The site on the RNA-binding protein Hfq, from a Bacillota bacterium, posed a mixed chemical problem. Its helix and loops presented leucine, isoleucine and phenylalanine side chains interspersed with polar and basic ones, while a neighbouring strand offered backbone groups for hydrogen bonding. A nanobody had to cover the nonpolar surface without leaving polar groups stranded. All structures and binding outcomes here were predictions from a modelled interface, not measurements.

Target sequence: MNKLTQNLQDRFLDLLRSQNIAVTVYLLNGYQIKGVITGFDSFTIVVSDGTREDLIYKHAISTITPSRFVNFIPTKEKGENAESG

Starting nanobody: QVQLVESGGGLVQAGGSLRLSCAASGRTSSIILMGWFRQAPGKEREIVGAITWDGSDTYYADSVRGRVTISRDYAQNTVYLQMNSLKPEDTAVYYCAAFGNVIFFGGFRPKFFQYWGQGTQVTVSS

Predicted complex (target, then binder):
Amino acid sequence: MNKLTQNLQDRFLDLLRSQNIAVTVYLLNGYQIKGVITGFDSFTIVVSDGTREDLIYKHAISTITPSRFVNFIPTKEKGENAESG
Amino acid sequence: QVQLVESGGGLVQAGGSLRLSCAASGRTSSIILMGWFRQAPGKEREIVGAITWDGSDTYYADSVRGRVTISRDYAQNTVYLQMNSLKPEDTAVYYCAAFGNVIFFGGFRPKFFQYWGQGTQVTVSS
Repeated sequence: MNKLTQNLQDRFLDLLRSQNIAVTVYLLNGYQIKGVITGFDSFTIVVSDGTREDLIYKHAISTITPSRFVNFIPTKEKGENAESG
Repeated sequence: QVQLVESGGGLVQAGGSLRLSCAASGRTSSIILMGWFRQAPGKEREIVGAITWDGSDTYYADSVRGRVTISRDYAQNTVYLQMNSLKPEDTAVYYCAAFGNVIFFGGFRPKFFQYWGQGTQVTVSS
């Protein structure tokens, strides 16, 4: 697992969680879990449909598909805090 | 739908440099990551490097580390692959590729990329 892949996954997961976007999680065994991501760490994610929460190990996941278009590229905040001399 | 068009391939002497371009058009806001792959005759298509669509992160395969740089031109929706110190083993068809609106788990496998250019030949003579 390379660093970019880990960072990309974390950024995408955090975006889906923070914007409360419904997702479908496709597991390697063919099972599907639908809901919103309420949390995650290095090894797991938590998906809730409002009545139950499922803890899912990342190594059991094939793909995660959001229910709607996700604007992954936010306007990059410019850190122009340098003093004007 | 996203369309990708590579350009900049050609014949170059060993030790030389070449810059490939990949222009993206269509629903480019759906793109999460753009990558460069290459395929030499008789070999599997392999990742060369990748850049997140917002330009915040890059990846380079070990085989090209220190010799390539990936950058993006936001105004033209274009990604560049600058290749330096080229070697005959860099001879291959180079493809740009992209994916978006999905997270996959695993490495950069060609089957996870949804959009592909037609490829551009790079030939490095000794």

Residues were numbered sequentially along each chain, with no antibody scheme. Every replacement was in the binder, and each mutant was made from, and compared with, the best design so far.

The first mutant combined D54->Y, D57->I and V102->F, and its predicted binding was much weaker. In CDR2, D54 had rested against Hfq I73 and D57 against Hfq L4, while V102 in CDR3 had met Hfq T63. Larger or more hydrophobic side chains might seem suited to such partners, but the mutant could not be placed reliably, so its contacts offered no explanation.

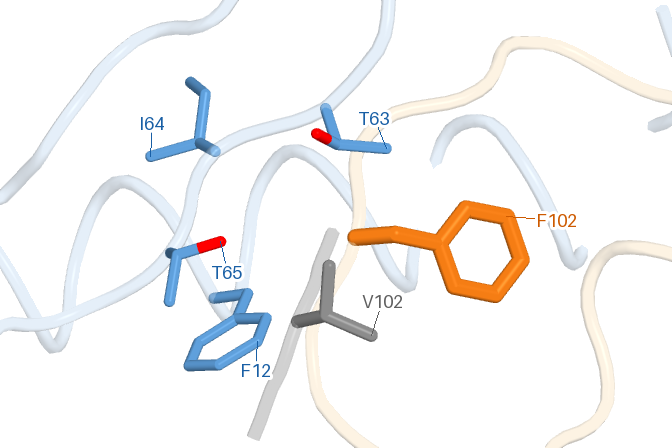
V102->F near Hfq F12, T63, I64 and T65, with the mutant laid onto the earlier pose, the old side chain gray, the new one orange and target residues blue. Here and below, any dashes link polar atoms that lie close in one sampled model; the text follows the consensus of the predictions, so the two can differ.

With S30->R, I103->F and F104->L, predicted affinity decreased. S30 in CDR1 had touched Hfq F69. In CDR3, I103 had nestled among Hfq Q9, F12, L13 and I64, pairing its backbone with that of I64, and F104 had made a backbone hydrogen bond to Hfq Q9. A ring at 103 may have been too bulky, although no dependable model emerged.

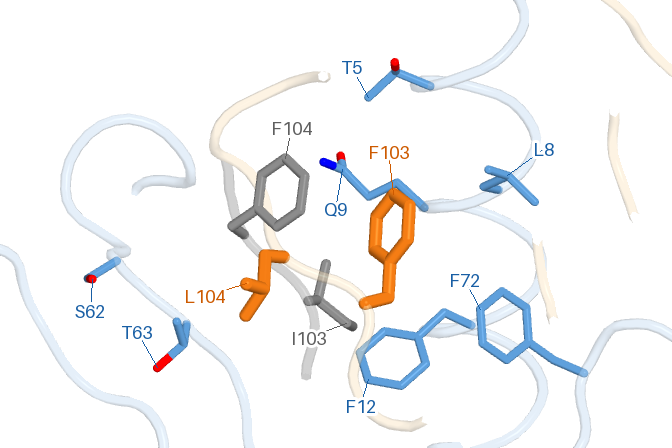
I103->F and F104->L, with Hfq residues including L8, Q9, F12 and T63.

F99->Y left predicted binding essentially unchanged. The CDR3 phenylalanine had packed against Hfq L8, whereas tyrosine only grazed it, suggesting that this contact contributed little. The replacement was not kept.

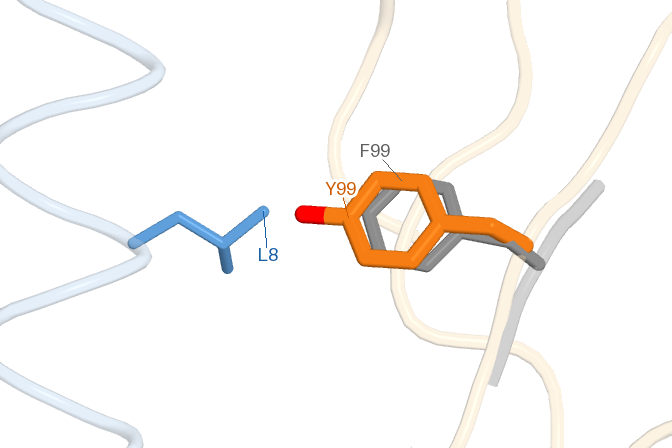
F99->Y beside Hfq L8.

Together, I32->M, L33->H and T58->S were predicted to diminish binding sharply. I32 in CDR1 had sat against a hydrophobic cluster of Hfq L8, F12 and F72. L33 had brushed Hfq L4 and L8, and T58 had brushed L4. Flexible methionine and polar histidine may have suited these surfaces poorly, but the mutant's position was uncertain.

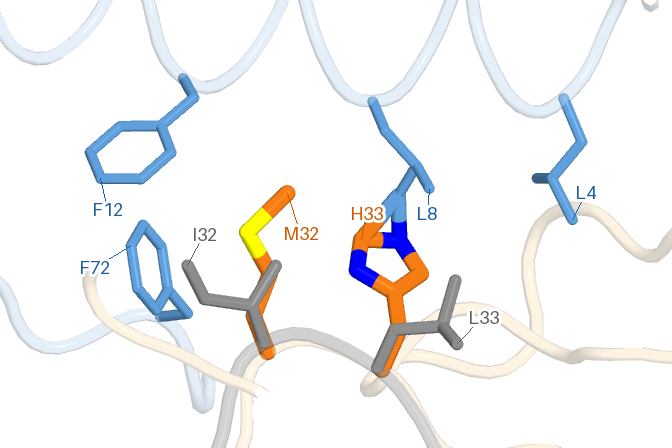
I32->M and L33->H with Hfq L4, L8, F12 and F72.

For Y59->F, I103->V and F105->L, predicted binding was greatly reduced. Y59 in CDR2 had covered Hfq N2 and L4. F105, near I103 in CDR3, had contacted Hfq Q9, K58, I61 and I64 and paired its backbone with Hfq S62. Each replacement trimmed a contacting side chain, but no trustworthy complex showed which loss mattered.

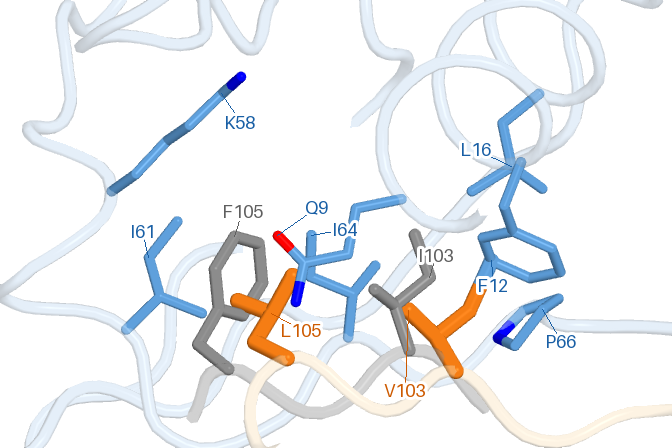
I103->V and F105->L among Hfq residues including Q9, F12, K58, I61 and I64.

The CDR3 mutant F99->Q, N101->P and I103->A had weaker predicted binding. N101 had lain against Hfq F69 and hydrogen-bonded to the backbone of Hfq V70. Proline cannot donate a hydrogen bond, alanine removed most of the bulk at 103, and glutamine put a polar group where F99 had met Hfq L8. Any of these could have contributed, and the binding mode was unresolved.

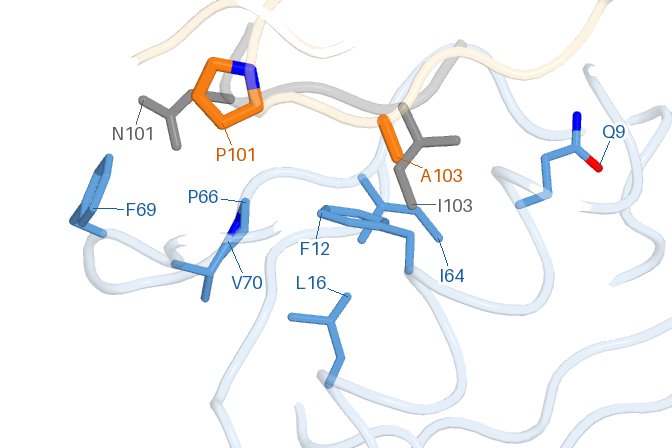
I103->A and N101->P near Hfq F12, I64, F69 and V70.

Predicted affinity decreased steeply with S29->I and I103->E. S29 in CDR1 had only skimmed Hfq F69, while I103 had been surrounded by largely nonpolar target residues. The cost of burying a carboxylate there was a plausible cause, though the model was too uncertain to confirm it.

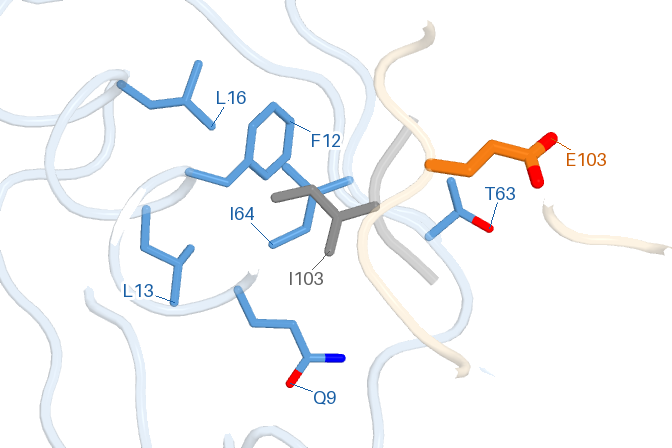
I103->E with Hfq residues including Q9, F12, L13 and I64.

S29->F, D57->S and F104->L were predicted to diminish binding. They enlarged a residue at the edge of Hfq F69, shortened one beside Hfq L4 and removed a ring from CDR3. Leucine could in principle have retained the backbone bond to Hfq Q9, but with no settled pose the result remained unexplained.

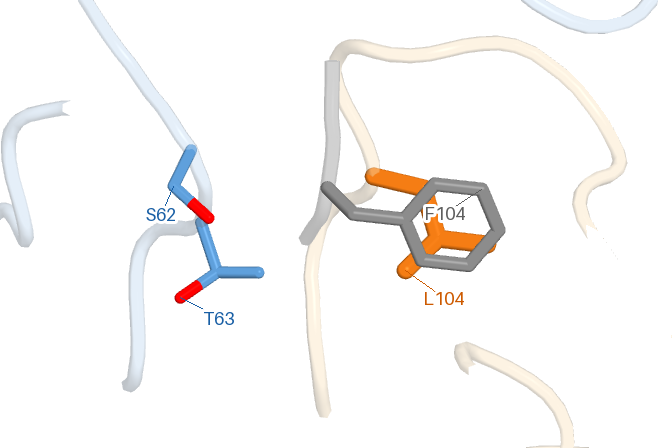
F104->L beside Hfq S62 and T63.

Predicted binding was reduced for L33->F, T52->V and Y59->A. L33 had been in light contact with the Hfq helix, and T52 in CDR2 had lacked a consistent partner. Alanine removed the ring that covered Hfq N2 and L4, a possible cost, although the mutant's own contacts could not be established.

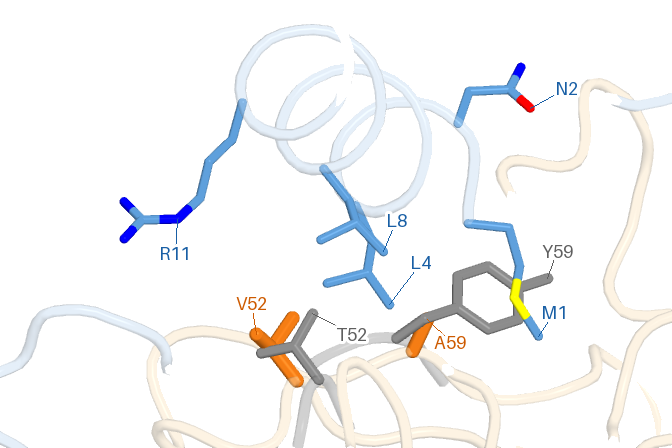
Y59->A and T52->V near Hfq N2, L4, L8 and R11.

F105->M alone gave weaker predicted binding. The phenylalanine had spanned Hfq Q9, K58, I61 and I64, whereas the methionine mutant had no reliable placement. Since both residues are hydrophobic, the flat, rigid ring probably mattered, perhaps by steadying the backbone pairing with Hfq S62.

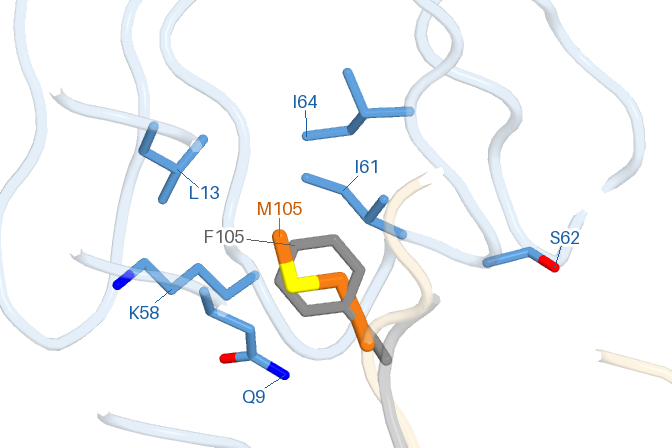
F105->M among Hfq residues including Q9, K58, I61, S62 and I64.

V102->R was predicted to boost binding greatly, and this mutant became the best design so far. Valine had packed against Hfq T63, while arginine lightly touched Hfq F12, I64, T65 and P66. Its long chain may have lain along the strand with the charge exposed to water, but such faint contacts did not account for so large a gain.

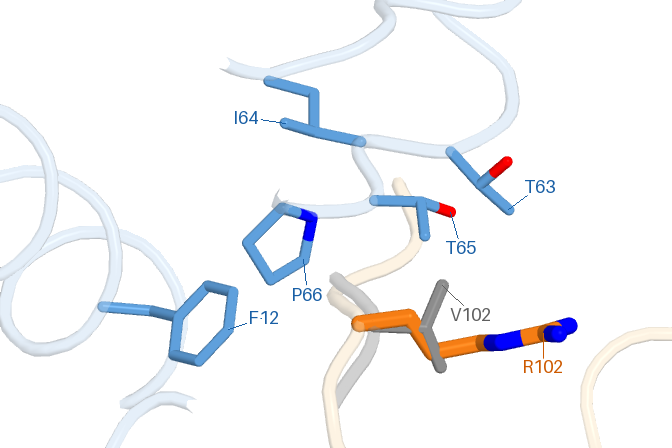
V102->R with Hfq F12, T63, I64, T65 and P66.

On this new background, F104->W decreased predicted affinity. Tryptophan kept the backbone bond to Hfq Q9 and added packing against Hfq L4, T5 and L8. Binder I32 also reached Hfq I73, but binder L33 lost its hold on L8. The larger ring may have won its contacts at a neighbour's expense.

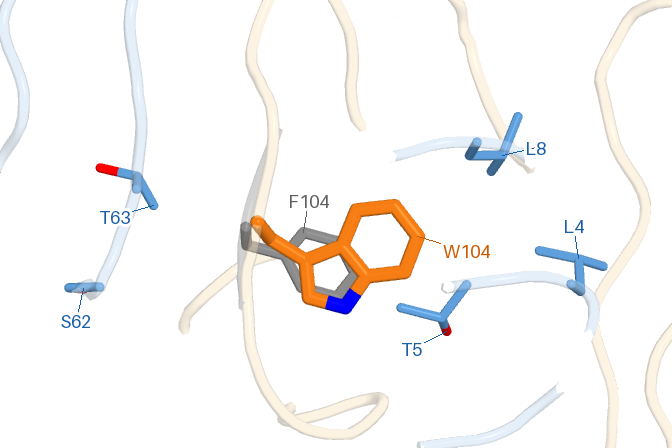
F104->W near Hfq L4, T5, L8, S62 and T63.

With L33->Q, I103->V and F112->V, predicted binding was far weaker. L33, which now packed against Hfq L4 and L8, gave way to a glutamine that hardly reached them. Shortening F112 in CDR3 similarly loosened its contact with Hfq T63. V103 kept the backbone pairing with Hfq I64 and exchanged L13 for Q9, while binder F104 gained Hfq T5. Thinner packing at 33 and 112 seemed the likelier cause, though neither was tested alone.

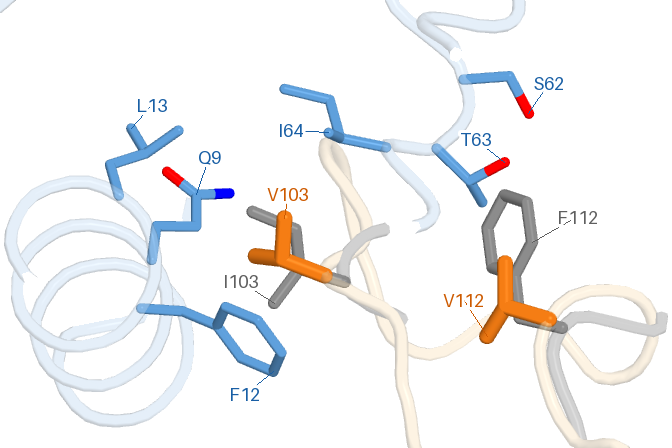
I103->V and F112->V with Hfq residues including Q9, F12, L13, T63 and I64.

The combination T52->L, D57->E and I103->V improved predicted binding and was carried forward. T52 and D57 had each packed only against Hfq L4. Leucine extended to Hfq N7 and L8, and glutamate to Hfq K3 and N7. V103 gave up Hfq L13 but met L8 and Q9, retaining F12 and the I64 pairing. Broader coverage of the helix may have outweighed the loss of binder L33's contact with L8 and binder F108's with Hfq T5. Valine at 103 was evidently tolerated, although no single replacement could be credited.

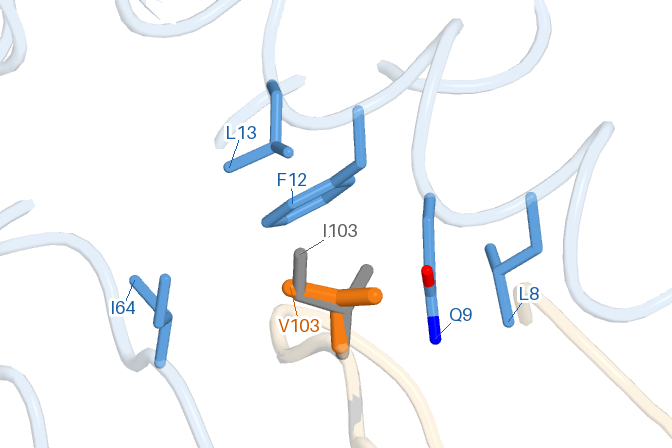
I103->V among Hfq L8, Q9, F12, L13 and I64.

F104->W was then tried in this setting, and predicted binding was greatly reduced. The indole packed against Hfq T5 and L8, the Q9 bond persisted, and binder I32 again reached Hfq I73. However, binder L52 lost Hfq L4 and N7, and binder W53 lost I73. In both backgrounds, tryptophan appeared to unseat other residues from the helix.

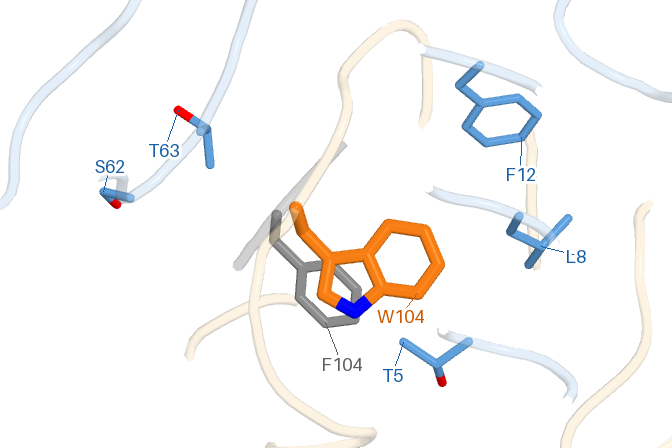
F104->W beside Hfq T5, L8, F12, S62 and T63.

Predicted affinity increased with W53->Q and F99->I, which gave a new best design so far. Glutamine in CDR2 preserved tryptophan's contact with Hfq I73, while isoleucine no longer reached Hfq L8 consistently. Binder V103 also lost L8, but N101 gained packing against Hfq V70, and F104 and F108 against Hfq T5. Removing bulky rings may have let the loops settle more closely, although the two effects could not be separated.

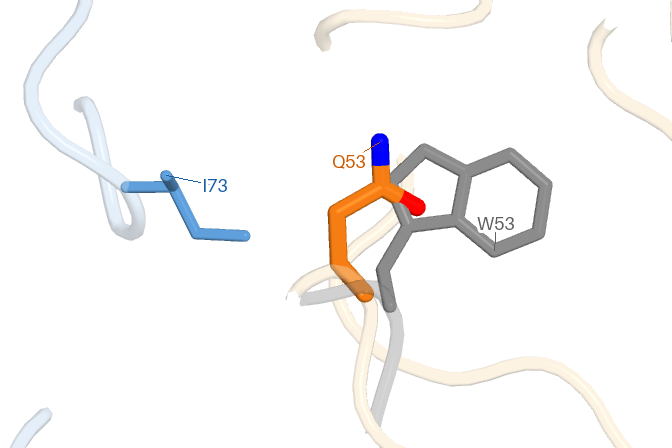
W53->Q next to Hfq I73.

L52->Q with F108->W was predicted to diminish binding severely. Glutamine hydrogen-bonded to Hfq N7 and still met L8, but lost leucine's contact with L4. Tryptophan in CDR3 added Hfq N2 to the existing L4 and T5 contacts. Meanwhile, binder D54 left Hfq I73, and binder S56 lost a hydrogen bond to Hfq R11. The new contacts apparently did not compensate for a disturbed CDR2.

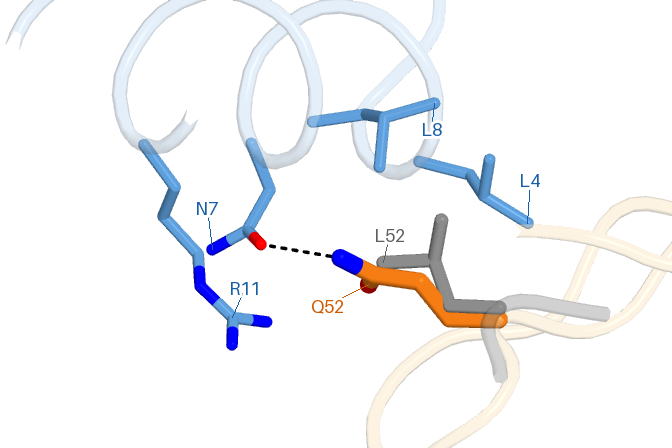
L52->Q with Hfq L4, N7, L8 and R11.

For I32->M, R102->I and V103->K, predicted binding was much weaker. These replacements altered the residue on the Hfq L8, F12 and F72 cluster, removed the arginine beside the strand and introduced a charge near F12. Each was a plausible liability, but no credible pose distinguished among them.

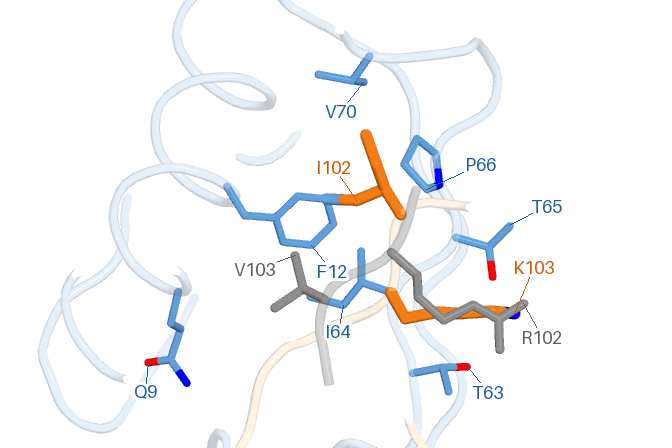
V103->K and R102->I near Hfq residues including Q9, F12, I64, T65 and P66.

The best design overall carried T52->L, W53->Q, D57->E, F99->I, V102->R and I103->V. Its interface was modelled with confidence, and its predicted binding was far stronger than that of the starting nanobody.

Final sequence: QVQLVESGGGLVQAGGSLRLSCAASGRTSSIILMGWFRQAPGKEREIVGAILQDGSETYYADSVRGRVTISRDYAQNTVYLQMNSLKPEDTAVYYCAAIGNRVFFGGFRPKFFQYWGQGTQVTVSS

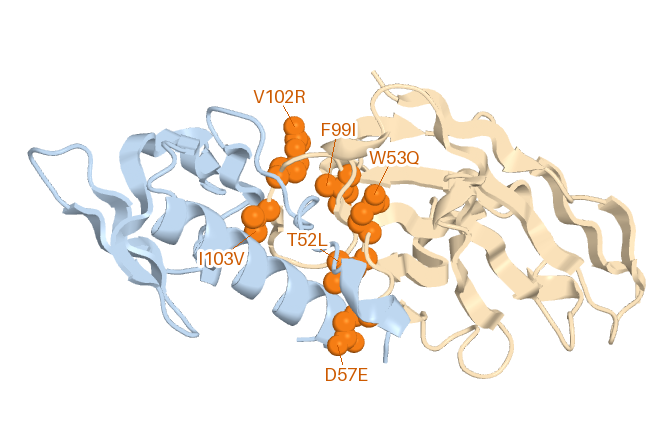
The final complex, with Hfq pale blue, the binder pale orange and side chains that differ from the start as orange spheres.

The predictions favored a binder whose CDR3 paired with the Hfq strand, V103 with I64 and F105 with S62, supported by hydrogen bonds from N101 to Hfq V70 and from F104 to Hfq Q9. They preferred a branched nonpolar side chain at 103, arginine over valine at 102, and phenylalanine over tryptophan at 104 and over methionine at 105. Binder I32, L33, L52, Y59 and F108 covered the target's hydrophobic helix face, and F112 covered Hfq T63. Polar CDR2 residues completed the interface, with D54 forming a salt bridge and S56 a hydrogen bond to Hfq R11, and E57 lying against Hfq L4 and N7. Binder positions 53 and 99 did not need aromatic rings. On the less certain evidence of combined replacements, the predictions also argued against a charge at 103, polar residues at 33 or 52, and methionine at 32.